Interviewer: What is the target, and where does the binder sit?

Designer: The target is UDP-2,3-diacylglucosamine hydrolase from Xanthomonadales. A 73-residue minibinder lies against several of its strands and the neighbouring loops and helices. Every structure here is a computer model, and every effect on binding is predicted from those models rather than measured.

Interviewer: The target sequence is: MSDLHLEAGRPELTAILQRFLADCPGRVDELFLLGDIFEAWIGDDDDAPWLVPVVDALRRASDAGVRIFFQHGNRDFLLGEAFATRAGMILLPESLALDLGGVATVLCHGDALCTDDVDYQAFRARSRDPAWQAQILAMPLDARRGLARQLRQESMDGQQRRLAEDGVLTDVNEAAVRDCMHDHGAMRLIHGHTHRPAVHGVALDGGSGERVVLADWRSEGEVLEVRSDGSFRRHTLRG

The starting binder is: MVDLTKEEAREYLKELISKLVEELREDGTLSIRLPIKKDGKVYKLAAKQERKEGESVEEVAQKALDEFMKQLE

Here is the predicted structure of the unmutated complex.
């Protein structure tokens, strides 16, 4: 699952996640969180009370034997090891291929594949720089909240401009997709970010691959189940 | 992609494997693929290890690391 965009103002989404996590033990072996789980992560020292039920639900599922993995998105790239340890999650690299259901599958958030958006890629390179992150995390929490609001506004303004001019800049670049899959030796790519849930064929040197795009959460949640035979299914999650 | 020395790549891969071998597979199977840039060259790394009876998770992790480091030679 990815692109939940949890925030204090959307407690109904938090409740959907809590219910899903409570049902995972004995049913789900591995849970992959492919970024933008949080609308704005400002640091692991964030003490906002609305986060408590999220941490508790993740920890309970982990303590019950669910292996929880997390990849950073463009909203929660400041999420670190302190929070991951509290929540019972394991941080993954930005892209990683695993055998999922017997299929070599590369997992990522998907924002790195939007190479036509050169302004976003410049921001991404800066925001993933450890030295830049350390400078931001040294700021007081209130200053980081202000920065998060500013970055959200800039992203929304860029989105508005792209919708007015050309929607293609908000999607993945096909060559970047092929390069990603080739570099990982993967026949399947699962990613989020684009808010364009679909299954696409991908022409690869070794045959036909698949690109599976995760849905964003809106009024309802969604999770993609990958089964032991390599098949997959989307599930709607309701409050 | 961050360009690493051989020793930086070893430490990075060791930490990654350590996190995955304990959490990813209860049957002791570890299968990982990723690109890494070392000394200006990109390597497409792959490791697949199966835990043998009586083998510790640390022993499986060391075998996976040895497999990666052989590919970086």
């Amino acid at each position: 699952m990815s692109d939940l965009h949890l925030e204090a103002g959307r407690p109904e989404l938090t409740a959907i996640l809590q219910r899903f996590l409570a049902d995972c033990p004995g049913r789900v072996d591995e849970l992959f969180l492919l970024g933008d789980i949080f609308e704005a992560w400002i640091g692991d020292d964030d003490d906002a009370p609305w986060l408590v039920p999220v941490v508790d639900a993740l920890r309970r599922a982990s303590d019950a034997g669910v292996r929880i993995f997390f990849q950073h998105g463009n909203r929660d790239f400041l999420l670190g090891e302190a929070f991951a340890t509290r929540a019972g999650m394991i941080l993954l690299p930005e892209s990683l291929a695993l055998d999922l259901g017997g299929v070599a599958t590369v997992l990522c958030h998907g924002d790195a594949l939007c190479t036509d958006d050169v302004d976003y890629q410049a921001f991404r390179a800066r925001s993933r720089d450890p030295a830049w992150q350390a400078q931001i995390l040294a700021m007081p929490l209130d200053a980081r909240r202000g920065l998060a609001r500013q970055l959200r506004q800039e992203s929304m303004d860029g989105q508005q401009r792209r919708l007015a001019e050309d929607g293609v800049l908000t999607d993945v670049n096909e060559a970047a997709v092929r390069d990603c899959m080739h570099d990982h030796g993967a026949m399947r790519l699962i990613h989020g970010h684009t808010h364009r849930p679909a299954v696409h064929g991908v022409a690869l040197d070794g045959g036909s691959g698949e690109r599976v795009v995760l849905a964003d959460w809106r009024s309802e949640g969604e999770v993609l189940e990958v089964r032991s035979d390599g098949s997959f299914r989307r599930h709607t999650l309701r409050g | 992609m961050v360009d690493l020395t051989k020793e930086e790549a070893r430490e990075y891969l060791k930490e990654l494997i350590s996190k995955l071998v304990e959490e990813l597979r209860e049957d002791g199977t570890l299968s990982i693929r990723l690109p890494i840039k070392k000394d200006g060259k990109v390597y497409k790394l792959a490791a697949k290890q199966e835990r043998k009876e009586g083998e510790s998770v640390e022993e499986v992790a060391q075998k996976a690391l040895d497999e990666f480091m052989k590919q970086l030679e």

Each trial edits the parent, meaning the best design so far. What does L16D do?

Designer: Predicted binding is much weaker. Leu16, in the binder's first helix, rests against target Pro93, while the aspartate variant has no reliable placement. The likely cost is putting a short, charged side chain on a nonpolar surface, where nothing compensates for the water it sheds.

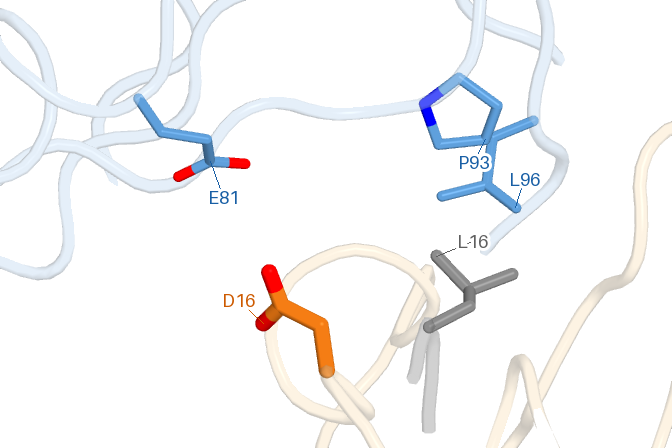
L16D overlaid on the parent's pose, with the old side chain gray, the new one orange, and target Glu81, Pro93 and Leu96 blue. Each close-up shows one of several predicted models, with close polar atoms joined by dashes; the discussion ignores those that don't recur across predictions.

Interviewer: What about K44Y?

Designer: It greatly weakens predicted binding. Lys44, on the binder's second strand, hydrogen-bonds to target His182 and lies against Asp183. With tyrosine, the model finds no convincing arrangement. A flexible, positive side chain probably suits this acidic spot better than a neutral ring.

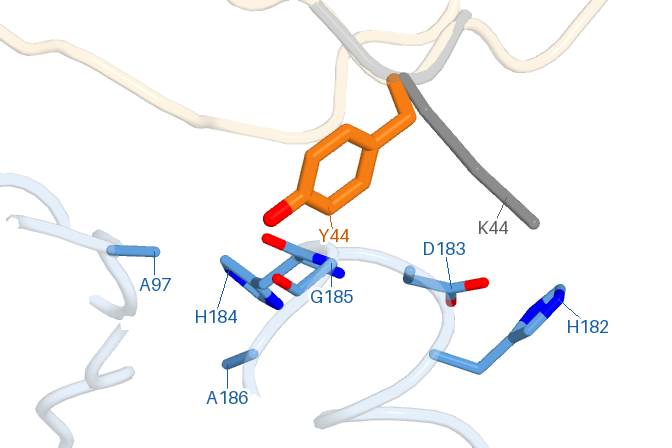
K44Y overlaid on the parent's pose, near target His182, Asp183 and His184.

Interviewer: How does I32W fare?

Designer: Binding is predicted to be far weaker. Ile32, on the binder's first strand, only grazes target Leu96, Ala97 and Leu98, and the tryptophan variant cannot be placed with confidence. Light contact need not mean spare room, and the large ring may crowd the neighbouring strands.

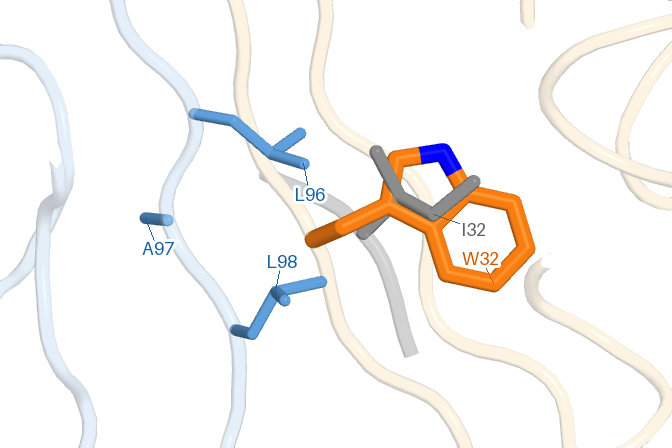
I32W beside target Leu96, Ala97 and Leu98.

Interviewer: And E23V?

Designer: Predicted binding is about the same, so the parent stays. In this binder loop, glutamate and valine both lean on target Arg67 and Phe69. Elsewhere, binder Lys44 gains packing against target His182, while binder Arg25 comes near the similarly charged target Arg67. Those changes may offset each other.

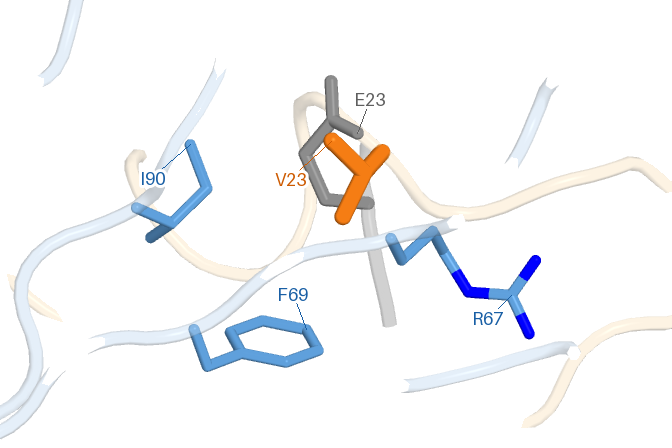
E23V with target Arg67, Phe69 and Ile90.

Interviewer: What comes of K48R?

Designer: Predicted binding is essentially unchanged, and the edit is not kept. Lys48, on the binder's second strand, just brushes target Asp99, and arginine makes no lasting contact. The charge is preserved, and there seems to be little interaction to lose.

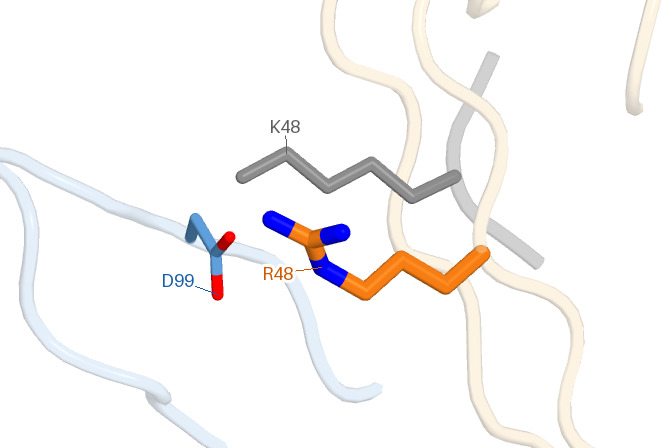
K48R near target Asp99.

Interviewer: What does V2K do?

Designer: Predicted binding is stronger, and this variant becomes the parent. Neither valine nor lysine at this binder loop position holds a contact with the target. Elsewhere, binder Arg33 gains a hydrogen bond to the backbone of target Gly185, and binder Lys48 forms a salt bridge with target Asp99. These may account for the gain, though the contacts don't show how the edit produces them.

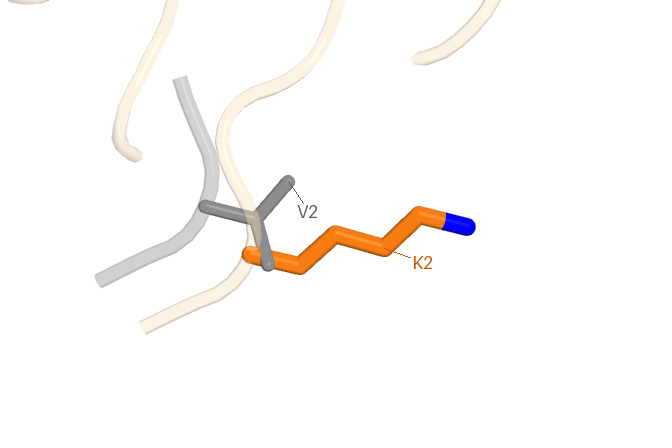
V2K, with no target residue close enough to draw.

Interviewer: How about K44L on that parent?

Designer: The prediction is much weaker binding. In this parent, binder Lys44 lies against target His182 and Asp183, hydrogen-bonding to the first and forming a salt bridge with the second. With leucine the binder sits differently, and Leu44 meets target Phe32, Phe69 and Leu96. Leucine can make neither polar interaction, and its new hydrophobic contacts apparently do not compensate.

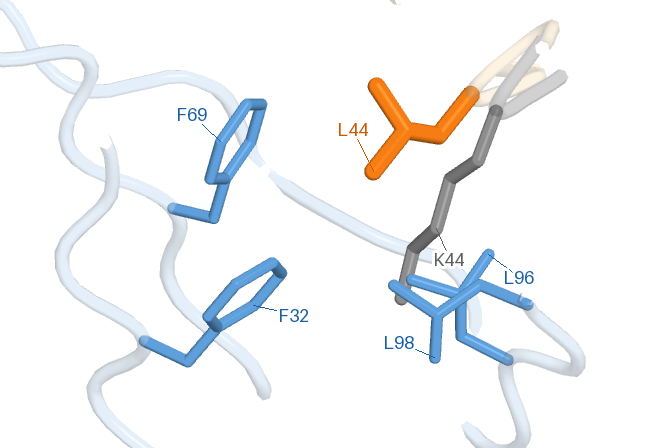
K44L with the old binder overlaid on the new pose, beside target Phe32, Phe69, Leu96 and Leu98.

Interviewer: And K44Y, now with V2K present?

Designer: Again, predicted binding is far weaker. The lysine's hydrogen bond and salt bridge give way to a complex with no dependable pose. Both replacements tried here remove the positive charge, which suggests that it helps locate the binder beside target Asp183.

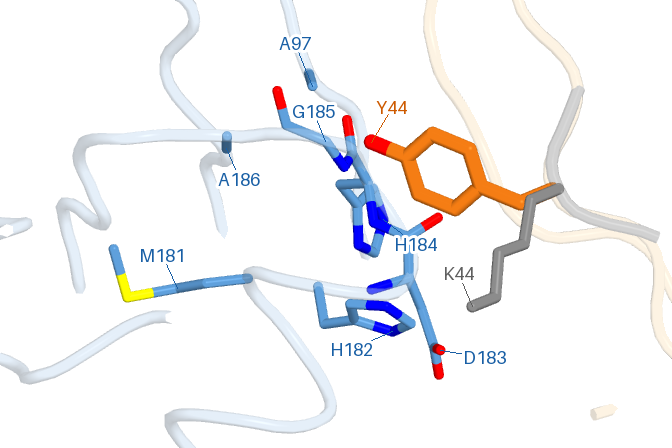
K44Y overlaid on the parent's pose, with target Met181, His182, Asp183 and His184.

Interviewer: What happens with L24I?

Designer: Modelled binding is weaker. Binder Leu24, in a loop, touches target Leu98 in the starting design but has no persistent contact in this parent, and neither does isoleucine. The hydrogen bond from binder Arg33 to target Gly185 disappears. Isoleucine branches closer to the backbone, so it may alter the loop and disturb the following strand.

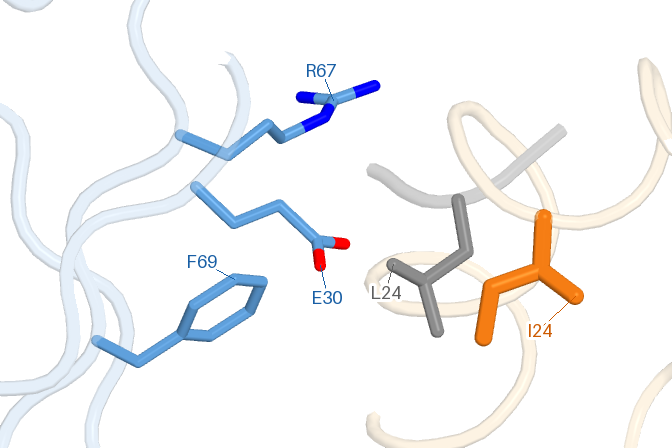
L24I with target Glu30, Arg67 and Phe69.

Interviewer: What about E23G?

Designer: It strengthens predicted binding and joins V2K in the parent. Glutamate rests on target Arg67 and Phe69, whereas glycine scarcely reaches Arg67, and the binder shifts. Binder Tyr12 gains a hydrogen bond to the backbone of target Leu91, binder Glu15 meets target Ile90, and binder Leu16 moves from target Pro93 to Phe69. Binder Lys19 loses its salt bridge to target Glu81, and binder Ser31 its hydrogen bond to target Asp99. Since valine makes little difference here, the benefit probably comes from glycine's small size or flexibility, more than from removing the charge.

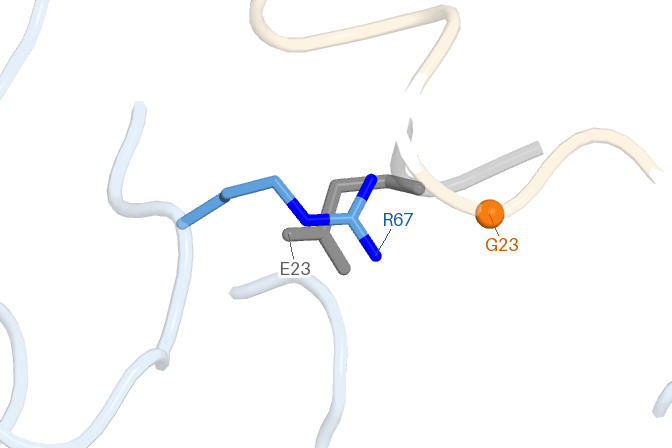
E23G with the old binder overlaid on the new pose, near target Arg67.

Interviewer: How does L34R turn out?

Designer: Predicted binding becomes much weaker. Leu34, on the binder's first strand, sits against target Pro93, and the arginine variant has no trustworthy placement. As at binder position 16, a charge seems poorly suited to this nonpolar patch.

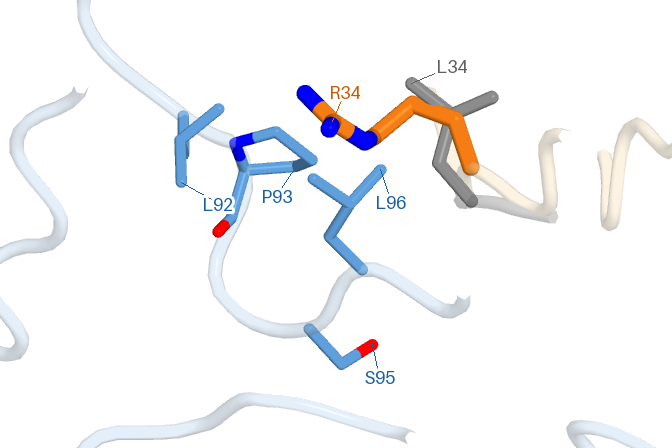
L34R overlaid on the parent's pose, with target Leu92, Pro93, Ser95 and Leu96.

Interviewer: And L30Q?

Designer: Stronger binding is predicted, so the edit is carried forward. Leu30, on the binder's first strand, has no regular partner, but glutamine lies against target Asp99 and hydrogen-bonds to its backbone. Binder Ser31 gains a backbone hydrogen bond to Asp99 too. Binder Leu20 trades target Leu98 for Phe32 and Leu96, while binder Ile32 and Arg33 lose packing against target Leu98 and Ala97, respectively. The amide plausibly secures this end of the strand through a bond that leucine's side chain cannot make.

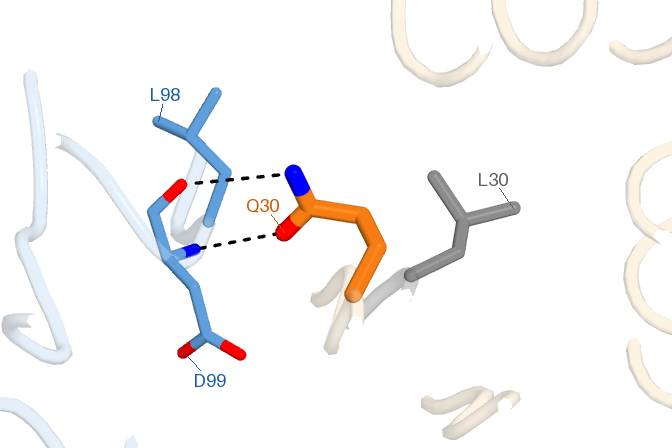
L30Q beside target Leu98 and Asp99.

Interviewer: What is the effect of M1S?

Designer: Predicted binding is weaker. Met1, at the binder's tip, shares a backbone-to-backbone hydrogen bond with target Arg128, while serine only skims target Glu94, Arg128 and Pro130. Serine has the same backbone atoms, so methionine's longer side chain may help hold them in position.

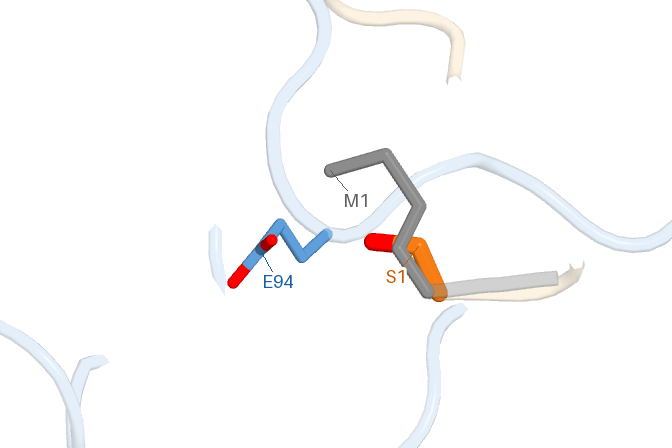
M1S near target Glu94.

Interviewer: What about Q30V?

Designer: That makes predicted binding far weaker. Glutamine's hydrogen bond and packing with target Asp99 vanish, and valine finds no stable contact. Binder Ser31 also loses its backbone bond to Asp99, and binder Leu34 loses contact with target Leu96. With neither leucine nor valine engaging the target, the polar amide looks like the useful feature here.

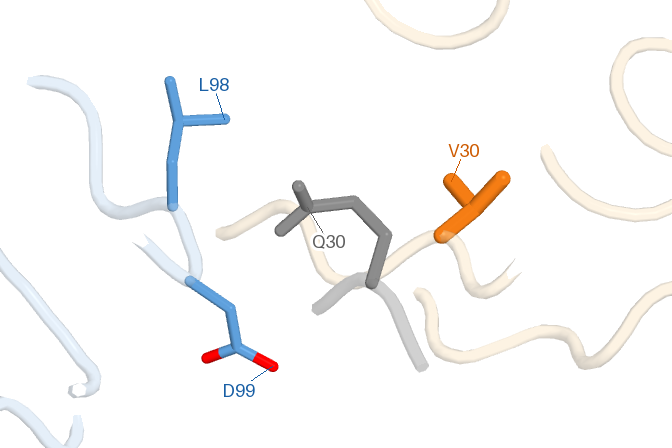
Q30V beside target Leu98 and Asp99.

Interviewer: How does L20F fare?

Designer: Binding is expected to be much weaker. Leu20, in the binder's first helix, nestles among target Phe32, Phe69 and Leu96. Phenylalanine, in a shifted pose, meets target Phe69, Leu92, Leu96 and Leu98 and makes a backbone hydrogen bond to Arg67. Binder Lys19, Gln30 and Arg33 gain polar links to target Glu81, Arg67 and Gly185, respectively. However, binder Met1 and Tyr12 lose their hydrogen bonds, and binder Glu15 leaves target Ile90. The larger ring may push the helix out of a better fit, despite the new contacts.

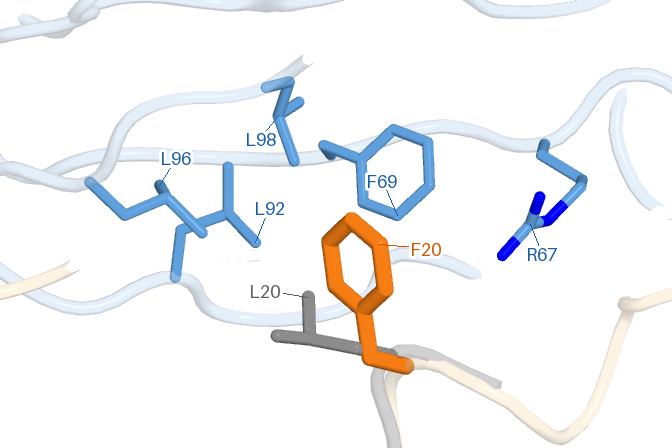
L20F with the old binder overlaid on the new pose, among target Arg67, Phe69, Leu92, Leu96 and Leu98.

Interviewer: Which design ranks highest overall?

Designer: V2K/E23G/L30Q, whose predicted binding is far stronger than the starting binder's, with a confidently modelled interface. Its sequence is: MKDLTKEEAREYLKELISKLVEGLREDGTQSIRLPIKKDGKVYKLAAKQERKEGESVEEVAQKALDEFMKQLE

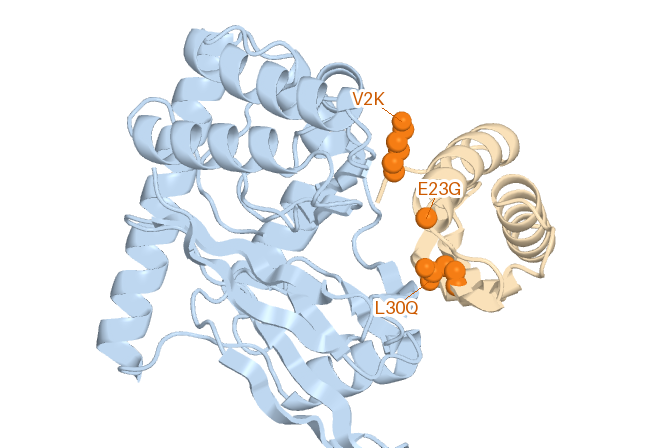
The whole V2K/E23G/L30Q complex, with the target pale blue, the binder pale orange, and side chains that differ from the start as orange spheres.

Interviewer: What does this target want from a binder?

Designer: The predictions favor leucine-sized hydrophobic side chains at binder positions 16, 20 and 34, covering target Phe32, Phe69, Ile90, Pro93 and Leu96. Beside that patch, they favor a strand held by hydrogen bonds, with binder Arg33 pairing backbones with target Ala97, and binder Gln30 and Ser31 engaging target Asp99. Binder Lys44 supplies a positive charge for target Asp183, and binder Met1 reaches target Arg128. Within the binder, Gly23 and Lys2 appear to help indirectly, and leucine is preferred to isoleucine at 24.

The changes to avoid in the binder, by these predictions, are charges at 16 or 34, bulky rings at 20 or 32, shortening Met1 to serine, and giving up the amide at 30 or the positive charge at 44.